The target is a DUF1657 domain-containing protein.

Target sequence: MTVQSDLKKALASAQSALGSYSTFAESTQDQSAKQMFQQMAQDMQRHIDQLNSRLSYIEKNNPLNQQ

Starting nanobody, numbered sequentially along the chain: QVQLVESGGGLVQAGGSLRLSCAASGSDISTRYVGWYRQAPGKQRELVAAIIGDRPPQYADSVKGRFTLSRDNAKNTVYLQMNSLKPEDTAVYYCNVIADGFYWGQGTQVTVSS

Predicted complex (target, then binder):
Amino acid sequence: MTVQSDLKKALASAQSALGSYSTFAESTQDQSAKQMFQQMAQDMQRHIDQLNSRLSYIEKNNPLNQQ
Amino acid sequence: QVQLVESGGGLVQAGGSLRLSCAASGSDISTRYVGWYRQAPGKQRELVAAIIGDRPPQYADSVKGRFTLSRDNAKNTVYLQMNSLKPEDTAVYYCNVIADGFYWGQGTQVTVSS
């Protein structure tokens, strides 16, 4: 397994979680739980930002991606 | 500072179509959560459609098959194509982006007459 492959899998998992938390935040009627899911969605976006930044760095420095 | 400008709303007959736009500035939305929400008078805001990065868009059951969400990364803009509109689709439509916080546009009114 390459580190790039691991990062892509982590990214996919984080995106799935973000989608779920956003959906749960919309559907729940309990205001406390709604706020919790909103915060969890925001946290997952921060994780996605970190993973994309690392992937961008690795992809730019991978010889197979250069012309 | 993320700013979102929605446009494309209006009055349309049932069965008609509209395309909403959400133009973002201050943050690159190509890898972020972008959601379209709507709120009818006296109702809670509900998710209509969302896109996250390169994943397929997701849709609320009530709009699936009629609405299509797409993104133009060169323009930093997300579109919601709304076909086969029904009076029940009447609402203010809001664009939402998650960045260092939750950002919302001003909303655009969609009114579907029977």

All structures and binding changes described here are computed predictions, and none has been checked by measurement.

## Variant 1

What does Asp100Gly do in the nanobody's CDR3?

Predicted binding is about the same, so the starting sequence remains the working design. Asp100 makes a backbone hydrogen bond to target Gln42, whereas glycine only grazes that residue. Neither that bond nor the acidic side chain seems essential here.

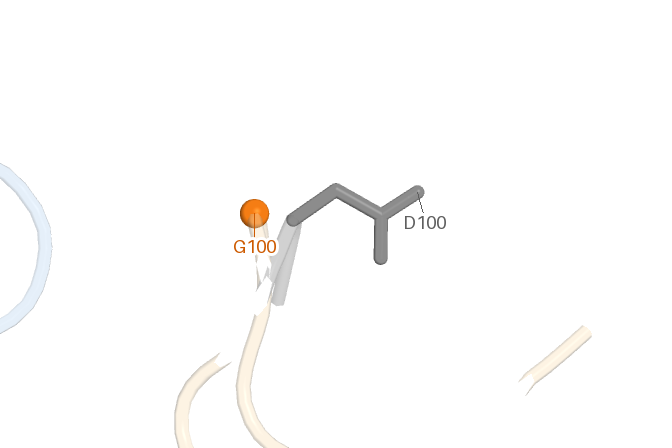
Asp100Gly, with the old side chain gray and the new orange; target residues are blue in close-ups, though none is near enough to appear here. In every panel, a dashed line is a polar contact in that particular model; only those that persist from model to model count as bonds in the text.

## Variant 2

How does Gly53Arg/Gly101Asn/Phe102Trp, spanning CDR2 and CDR3, compare?

It is expected to be a stronger binder and becomes the working design. Where Gly53 hardly reaches target Gln15, arginine packs against target Leu11 and Gln15 and hydrogen-bonds to Gln15 and Asn52. Trp102 keeps phenylalanine's contacts with target Gln38 and Gln42, adds Ser22, Ala25 and Ala41, and hydrogen-bonds to the Gln38 backbone. Position 101 stays peripheral. Binder Thr31, Asp54 and Arg55 also gain hydrogen bonds. The larger side chains plausibly cover more of the helices, but no single substitution can be credited.

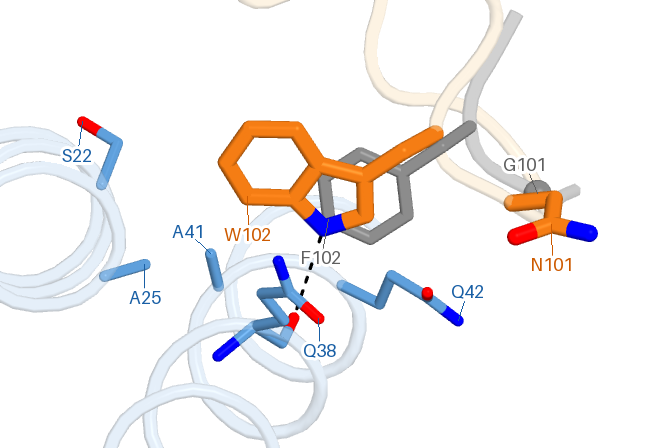
Phe102Trp and Gly101Asn with target Ser22, Ala25, Gln38, Ala41 and Gln42.

## Variant 3

What follows from Arg32Val in CDR1?

A much weaker binder is expected. Arg32 lies against target Gln45 and forms a salt bridge with Asp49. Short, uncharged valine cannot form that bridge, a likely reason the variant has no reliably modelled complex.

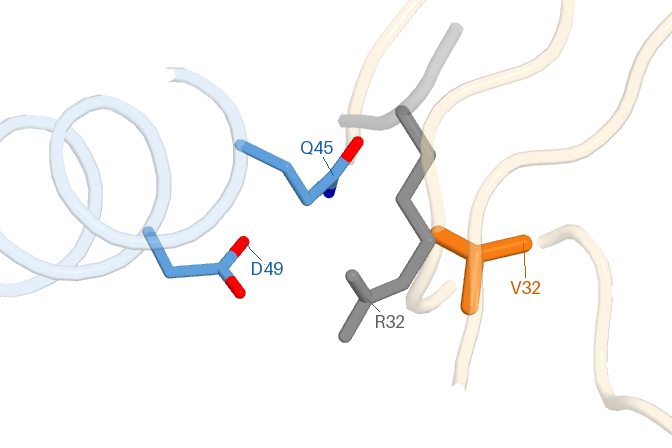
Arg32Val with target Gln45 and Asp49.

## Variant 4

How does Arg32Asp/Asp54Asn/Ile98Leu fare across the three CDRs?

This variant is expected to bind far more weakly, and its placement is uncertain. In the working design, Asp54 hydrogen-bonds to target Gln15, and Ile98 rests on target Ala41, Gln42 and Gln45. Aspartate at binder position 32 could repel target Asp49, although the three effects cannot be separated.

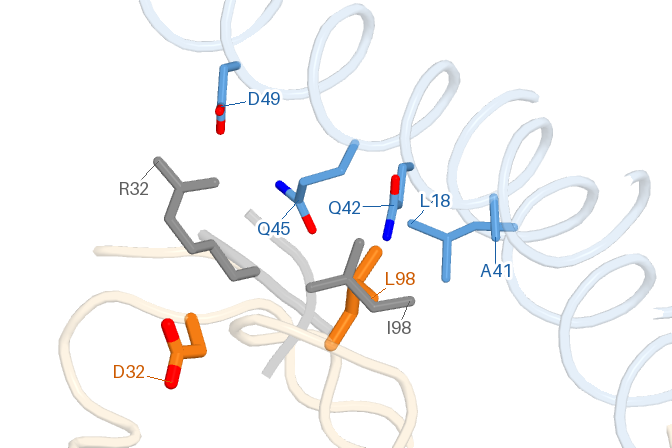
Ile98Leu and Arg32Asp with target Leu18, Ala41, Gln42, Gln45 and Asp49.

## Variant 5

What happens with Arg32Gln?

The prediction is a weaker binder, with no dependable binding position. Glutamine is fairly long and can donate hydrogen bonds, but it lacks the positive charge that arginine presents to target Asp49. Polarity alone appears insufficient.

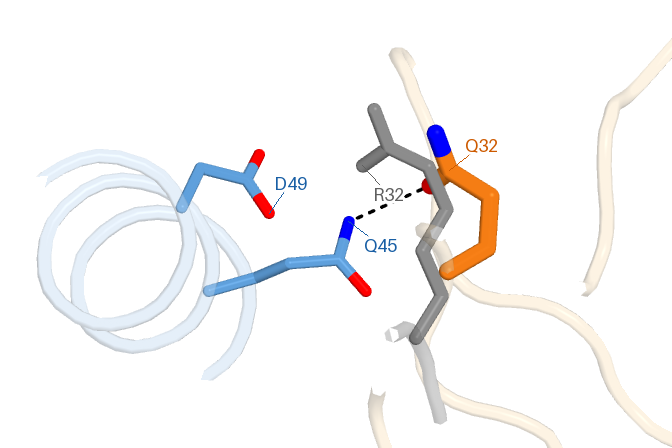
Arg32Gln with target Gln45 and Asp49.

## Variant 6

What is the effect of Trp102Ser in CDR3?

Weaker binding is expected. The broad indole ring spans five target residues and hydrogen-bonds to the backbone of target Gln38, while serine merely brushes target Gln42. Binder Asp100 also loses its backbone bond to Gln42. This patch seems to reward a large side chain.

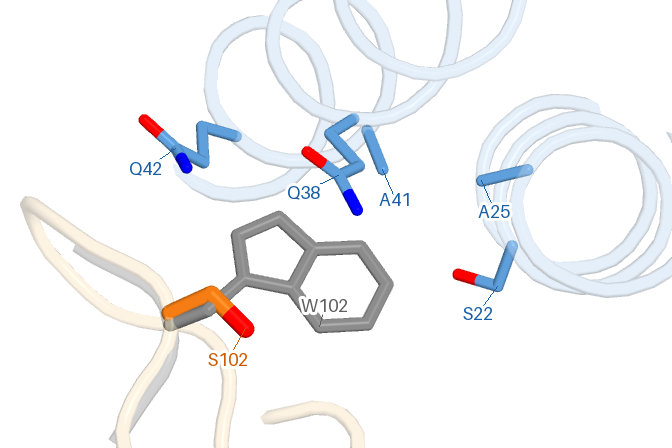
Trp102Ser with target Ser22, Ala25, Gln38, Ala41 and Gln42.

## Variant 7

Where does Arg32Gln/Arg53Thr/Ala99Gln stand?

It is expected to be a weaker binder. Gln32 still meets target Gln45 but makes no salt bridge. Thr53 keeps a hydrogen bond to target Gln15, losing arginine's packing and its bond to target Asn52. Position 99 in CDR3 remains marginal, and binder Ile98 stops packing against target Gln45. Since Arg32Gln is unfavorable alone, the other substitutions' contributions are unclear.

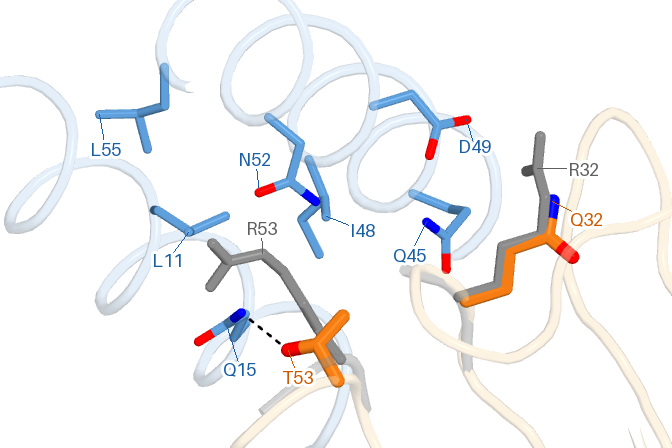
Arg53Thr and Arg32Gln with target Leu11, Gln15, Gln45, Ile48, Asp49, Asn52 and Leu55.

## Variant 8

What does Arg32Leu do?

It yields a weaker predicted binder. Leucine preserves the packing against target Gln45 but cannot pair with Asp49. Binder Trp102 and Trp104 gain contact with target Glu26, while binder Arg53, Asp54 and Arg55 lose their hydrogen bonds to target Gln15. The salt bridge may therefore help position the whole nanobody.

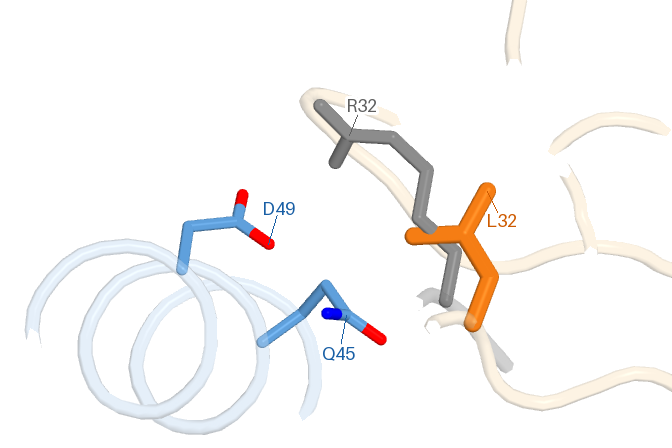
Arg32Leu with target Gln45 and Asp49.

## Variant 9

How does Arg53Lys in CDR2 compare?

It is expected to be a far weaker binder, and it cannot be placed with confidence. Lysine keeps the charge but lacks the flat, branched guanidinium group with which arginine can hydrogen-bond to both target Gln15 and Asn52. Shape and bonding geometry probably matter beyond charge.

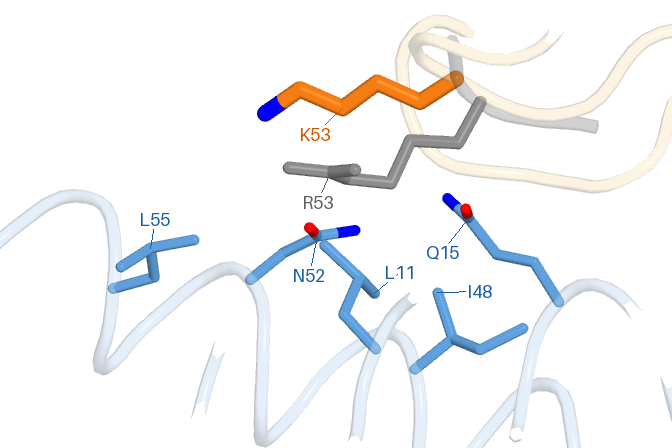
Arg53Lys with target Leu11, Gln15, Ile48, Asn52 and Leu55.

## Variant 10

What comes of Arg32Asn/Arg53Ser/Ile98Leu?

A weaker binder is expected, with an unresolved interface. Short, neutral residues replace the arginines that reach target Asp49, Gln15 and Asn52, which could account for the decline. The role of leucine, at a position facing target Ala41, cannot be singled out.

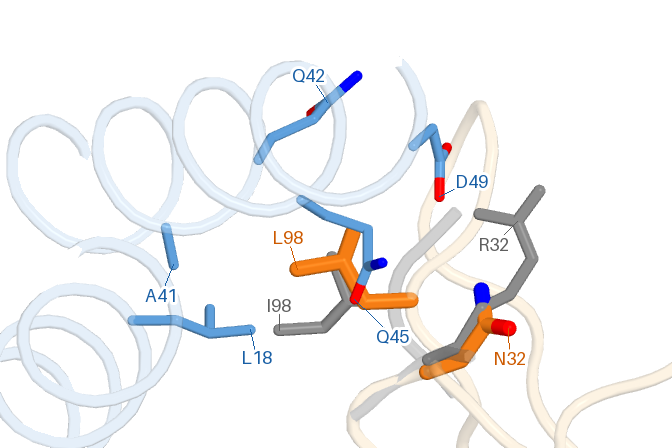
Ile98Leu and Arg32Asn with target Leu18, Ala41, Gln42, Gln45 and Asp49.

## Variant 11

How does Gln58Asn/Ile98Leu/Asn101Thr fare in CDR2 and CDR3?

Predicted binding is much weaker, and no trustworthy complex emerges. In the working design, Gln58 only skims target Gly19 and Thr23, and Asn101 skims target Gln42. Ile98 is more closely packed, so leucine's different branching may fit poorly, but that substitution is never tried alone.

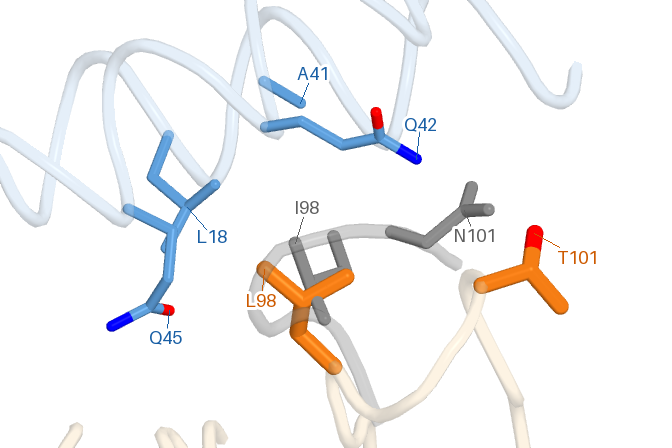
Ile98Leu and Asn101Thr with target Leu18, Ala41, Gln42 and Gln45.

## Variant 12

What happens with Ile52Pro in CDR2?

The variant is expected to be a much weaker binder, with no clear placement. Ile52 supplies nonpolar packing against target Gln15 and Leu18. Proline has less reach and restricts the backbone, possibly distorting the loop that also carries binder Arg53.

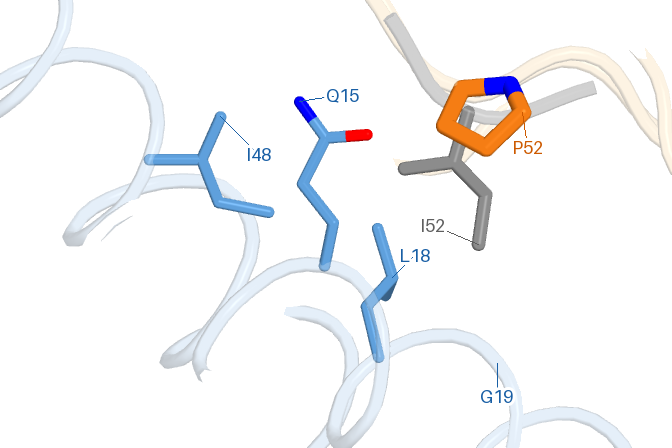
Ile52Pro with target Gln15, Leu18, Gly19 and Ile48.

## Variant 13

Where does Arg32Leu/Asp54Asn/Asn101Gln stand?

Expected binding is weaker, and the new contacts are uncertain. The variant removes the charge facing target Asp49, alters a hydrogen-bond partner of target Gln15 and lengthens a peripheral side chain. Arg32Leu is already unfavorable alone, so little can be inferred about the other two.

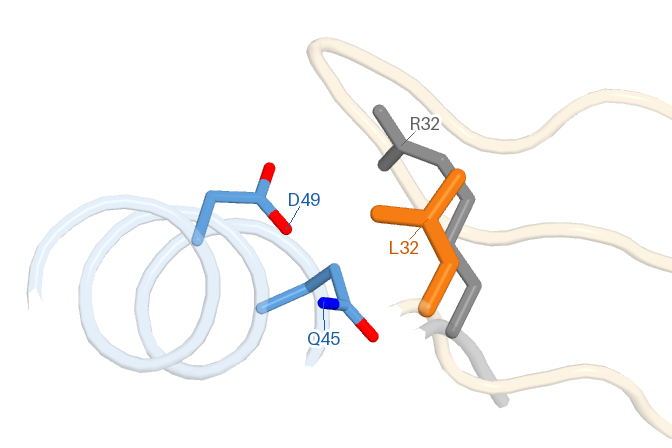
Arg32Leu with target Gln45 and Asp49.

## Variant 14

What is the effect of Arg32Tyr?

A weaker binder is predicted, without a reliable structure. Tyrosine offers bulk and a hydroxyl group, but these apparently cannot replace arginine's packing on target Gln45 and charge pairing with Asp49.

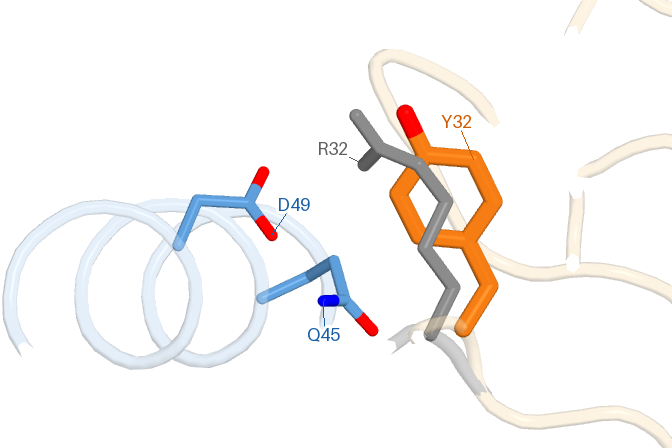
Arg32Tyr with target Gln45 and Asp49.

## Variant 15

What follows from Arg32Pro?

It is expected to bind far more weakly, and its position on the target is unsettled. Proline cannot bridge to target Asp49. It may also strain CDR1, where binder Thr31 and Tyr33 make backbone hydrogen bonds to target Gln45.

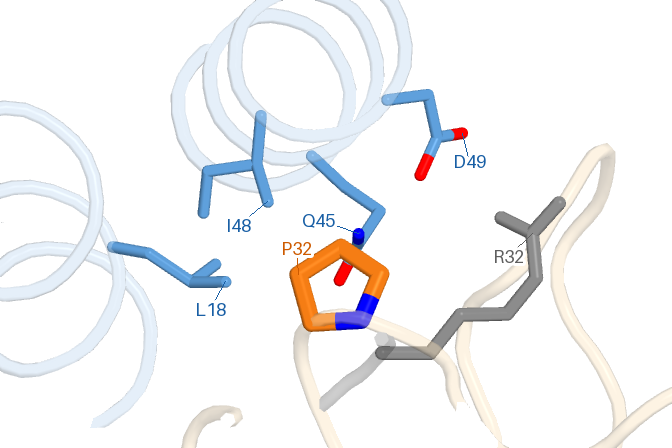
Arg32Pro, laid onto the working design's pose, with target Leu18, Gln45, Ile48 and Asp49.

## Variant 16

What does Asp100Gly do in the current working design?

This variant is expected to be a much stronger binder and becomes the working design. Glycine retains the backbone hydrogen bond to target Gln42. Binder Gln58 gains hydrogen bonds to target Thr23 and the Gly19 backbone. Binder Arg55 gains packing on target Ser16 but loses its bond to the Gln15 backbone, and binder Trp102 leaves target Ser22.

The same substitution makes little difference in the starting sequence, so context matters. Glycine's flexibility may let the loop settle better beside binder Asn101 and Trp102, though the contacts do not fully explain the gain.

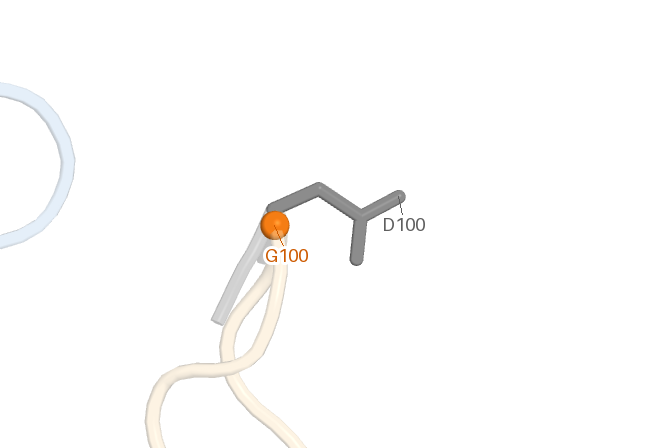
Asp100Gly, with no target residue near enough to be drawn.

## Variant 17

How does Tyr33Trp in CDR1 compare?

It is a stronger predicted binder and is carried forward as the working design. Tryptophan keeps the packing on target Leu18 and Ser22 and the backbone bond to Gln45, and adds Gly19, while tyrosine's hydrogen bond to Ser22 disappears. Binder Ile52 gains contact with target Ile48, and binder Gln58 loses its bond to target Gly19. Glycine leaves the helix surface open, and the larger ring probably fills that space better.

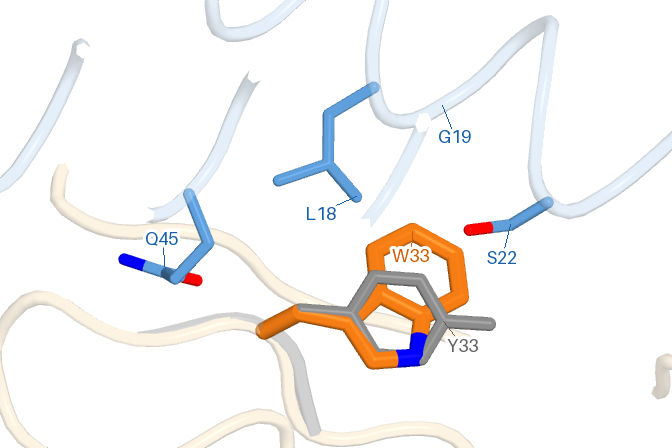
Tyr33Trp with target Leu18, Gly19, Ser22 and Gln45.

## Variant 18

What comes of Arg32Val/Arg55Met/Trp102Phe?

A far weaker binder is expected, with no credible modelled complex. Valine cannot pair with target Asp49, methionine replaces an arginine lying against target Gln15 and Ser16, and phenylalanine lacks tryptophan's hydrogen-bond donor near target Gln38. Arg32Val alone is very unfavorable in an earlier background, so it could explain the result.

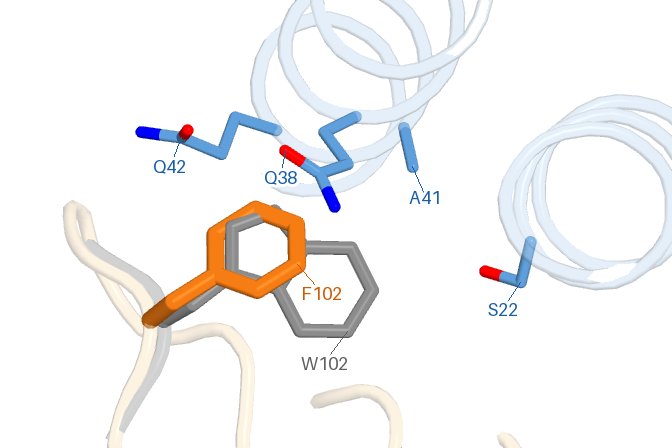
Trp102Phe, laid onto the working design's pose, with target Ser22, Gln38, Ala41 and Gln42.

## What the target asks of a binder

Variant 17 is the best overall, carrying Tyr33Trp/Gly53Arg/Asp100Gly/Gly101Asn/Phe102Trp. Its interface is confidently modelled, and it is expected to be a much stronger binder than the starting nanobody.

Final sequence: QVQLVESGGGLVQAGGSLRLSCAASGSDISTRWVGWYRQAPGKQRELVAAIIRDRPPQYADSVKGRFTLSRDNAKNTVYLQMNSLKPEDTAVYYCNVIAGNWYWGQGTQVTVSS

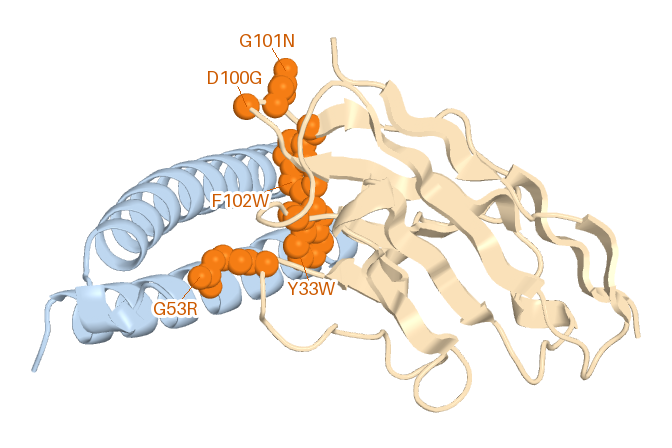
The final complex, with the target pale blue, the binder pale orange and side chains that differ from the start as orange spheres.

The predictions favor arginine at two binder positions: 32, to pair with target Asp49, and 53, to hydrogen-bond with target Gln15 and Asn52. They favor large aromatic rings on the helices, with binder Trp33 over target Leu18, Gly19 and Ser22, and binder Trp102 over target Gln38, Ala41 and Gln42. In this setting, binder position 100 does better as glycine, touching the target through its backbone. Binder Ile52 and Ile98 supply nonpolar packing, though the case for Ile98 rests on combined substitutions.

The same predictions argue against every tested replacement of binder Arg32, lysine at 53, proline at 52 and a small residue such as serine at 102.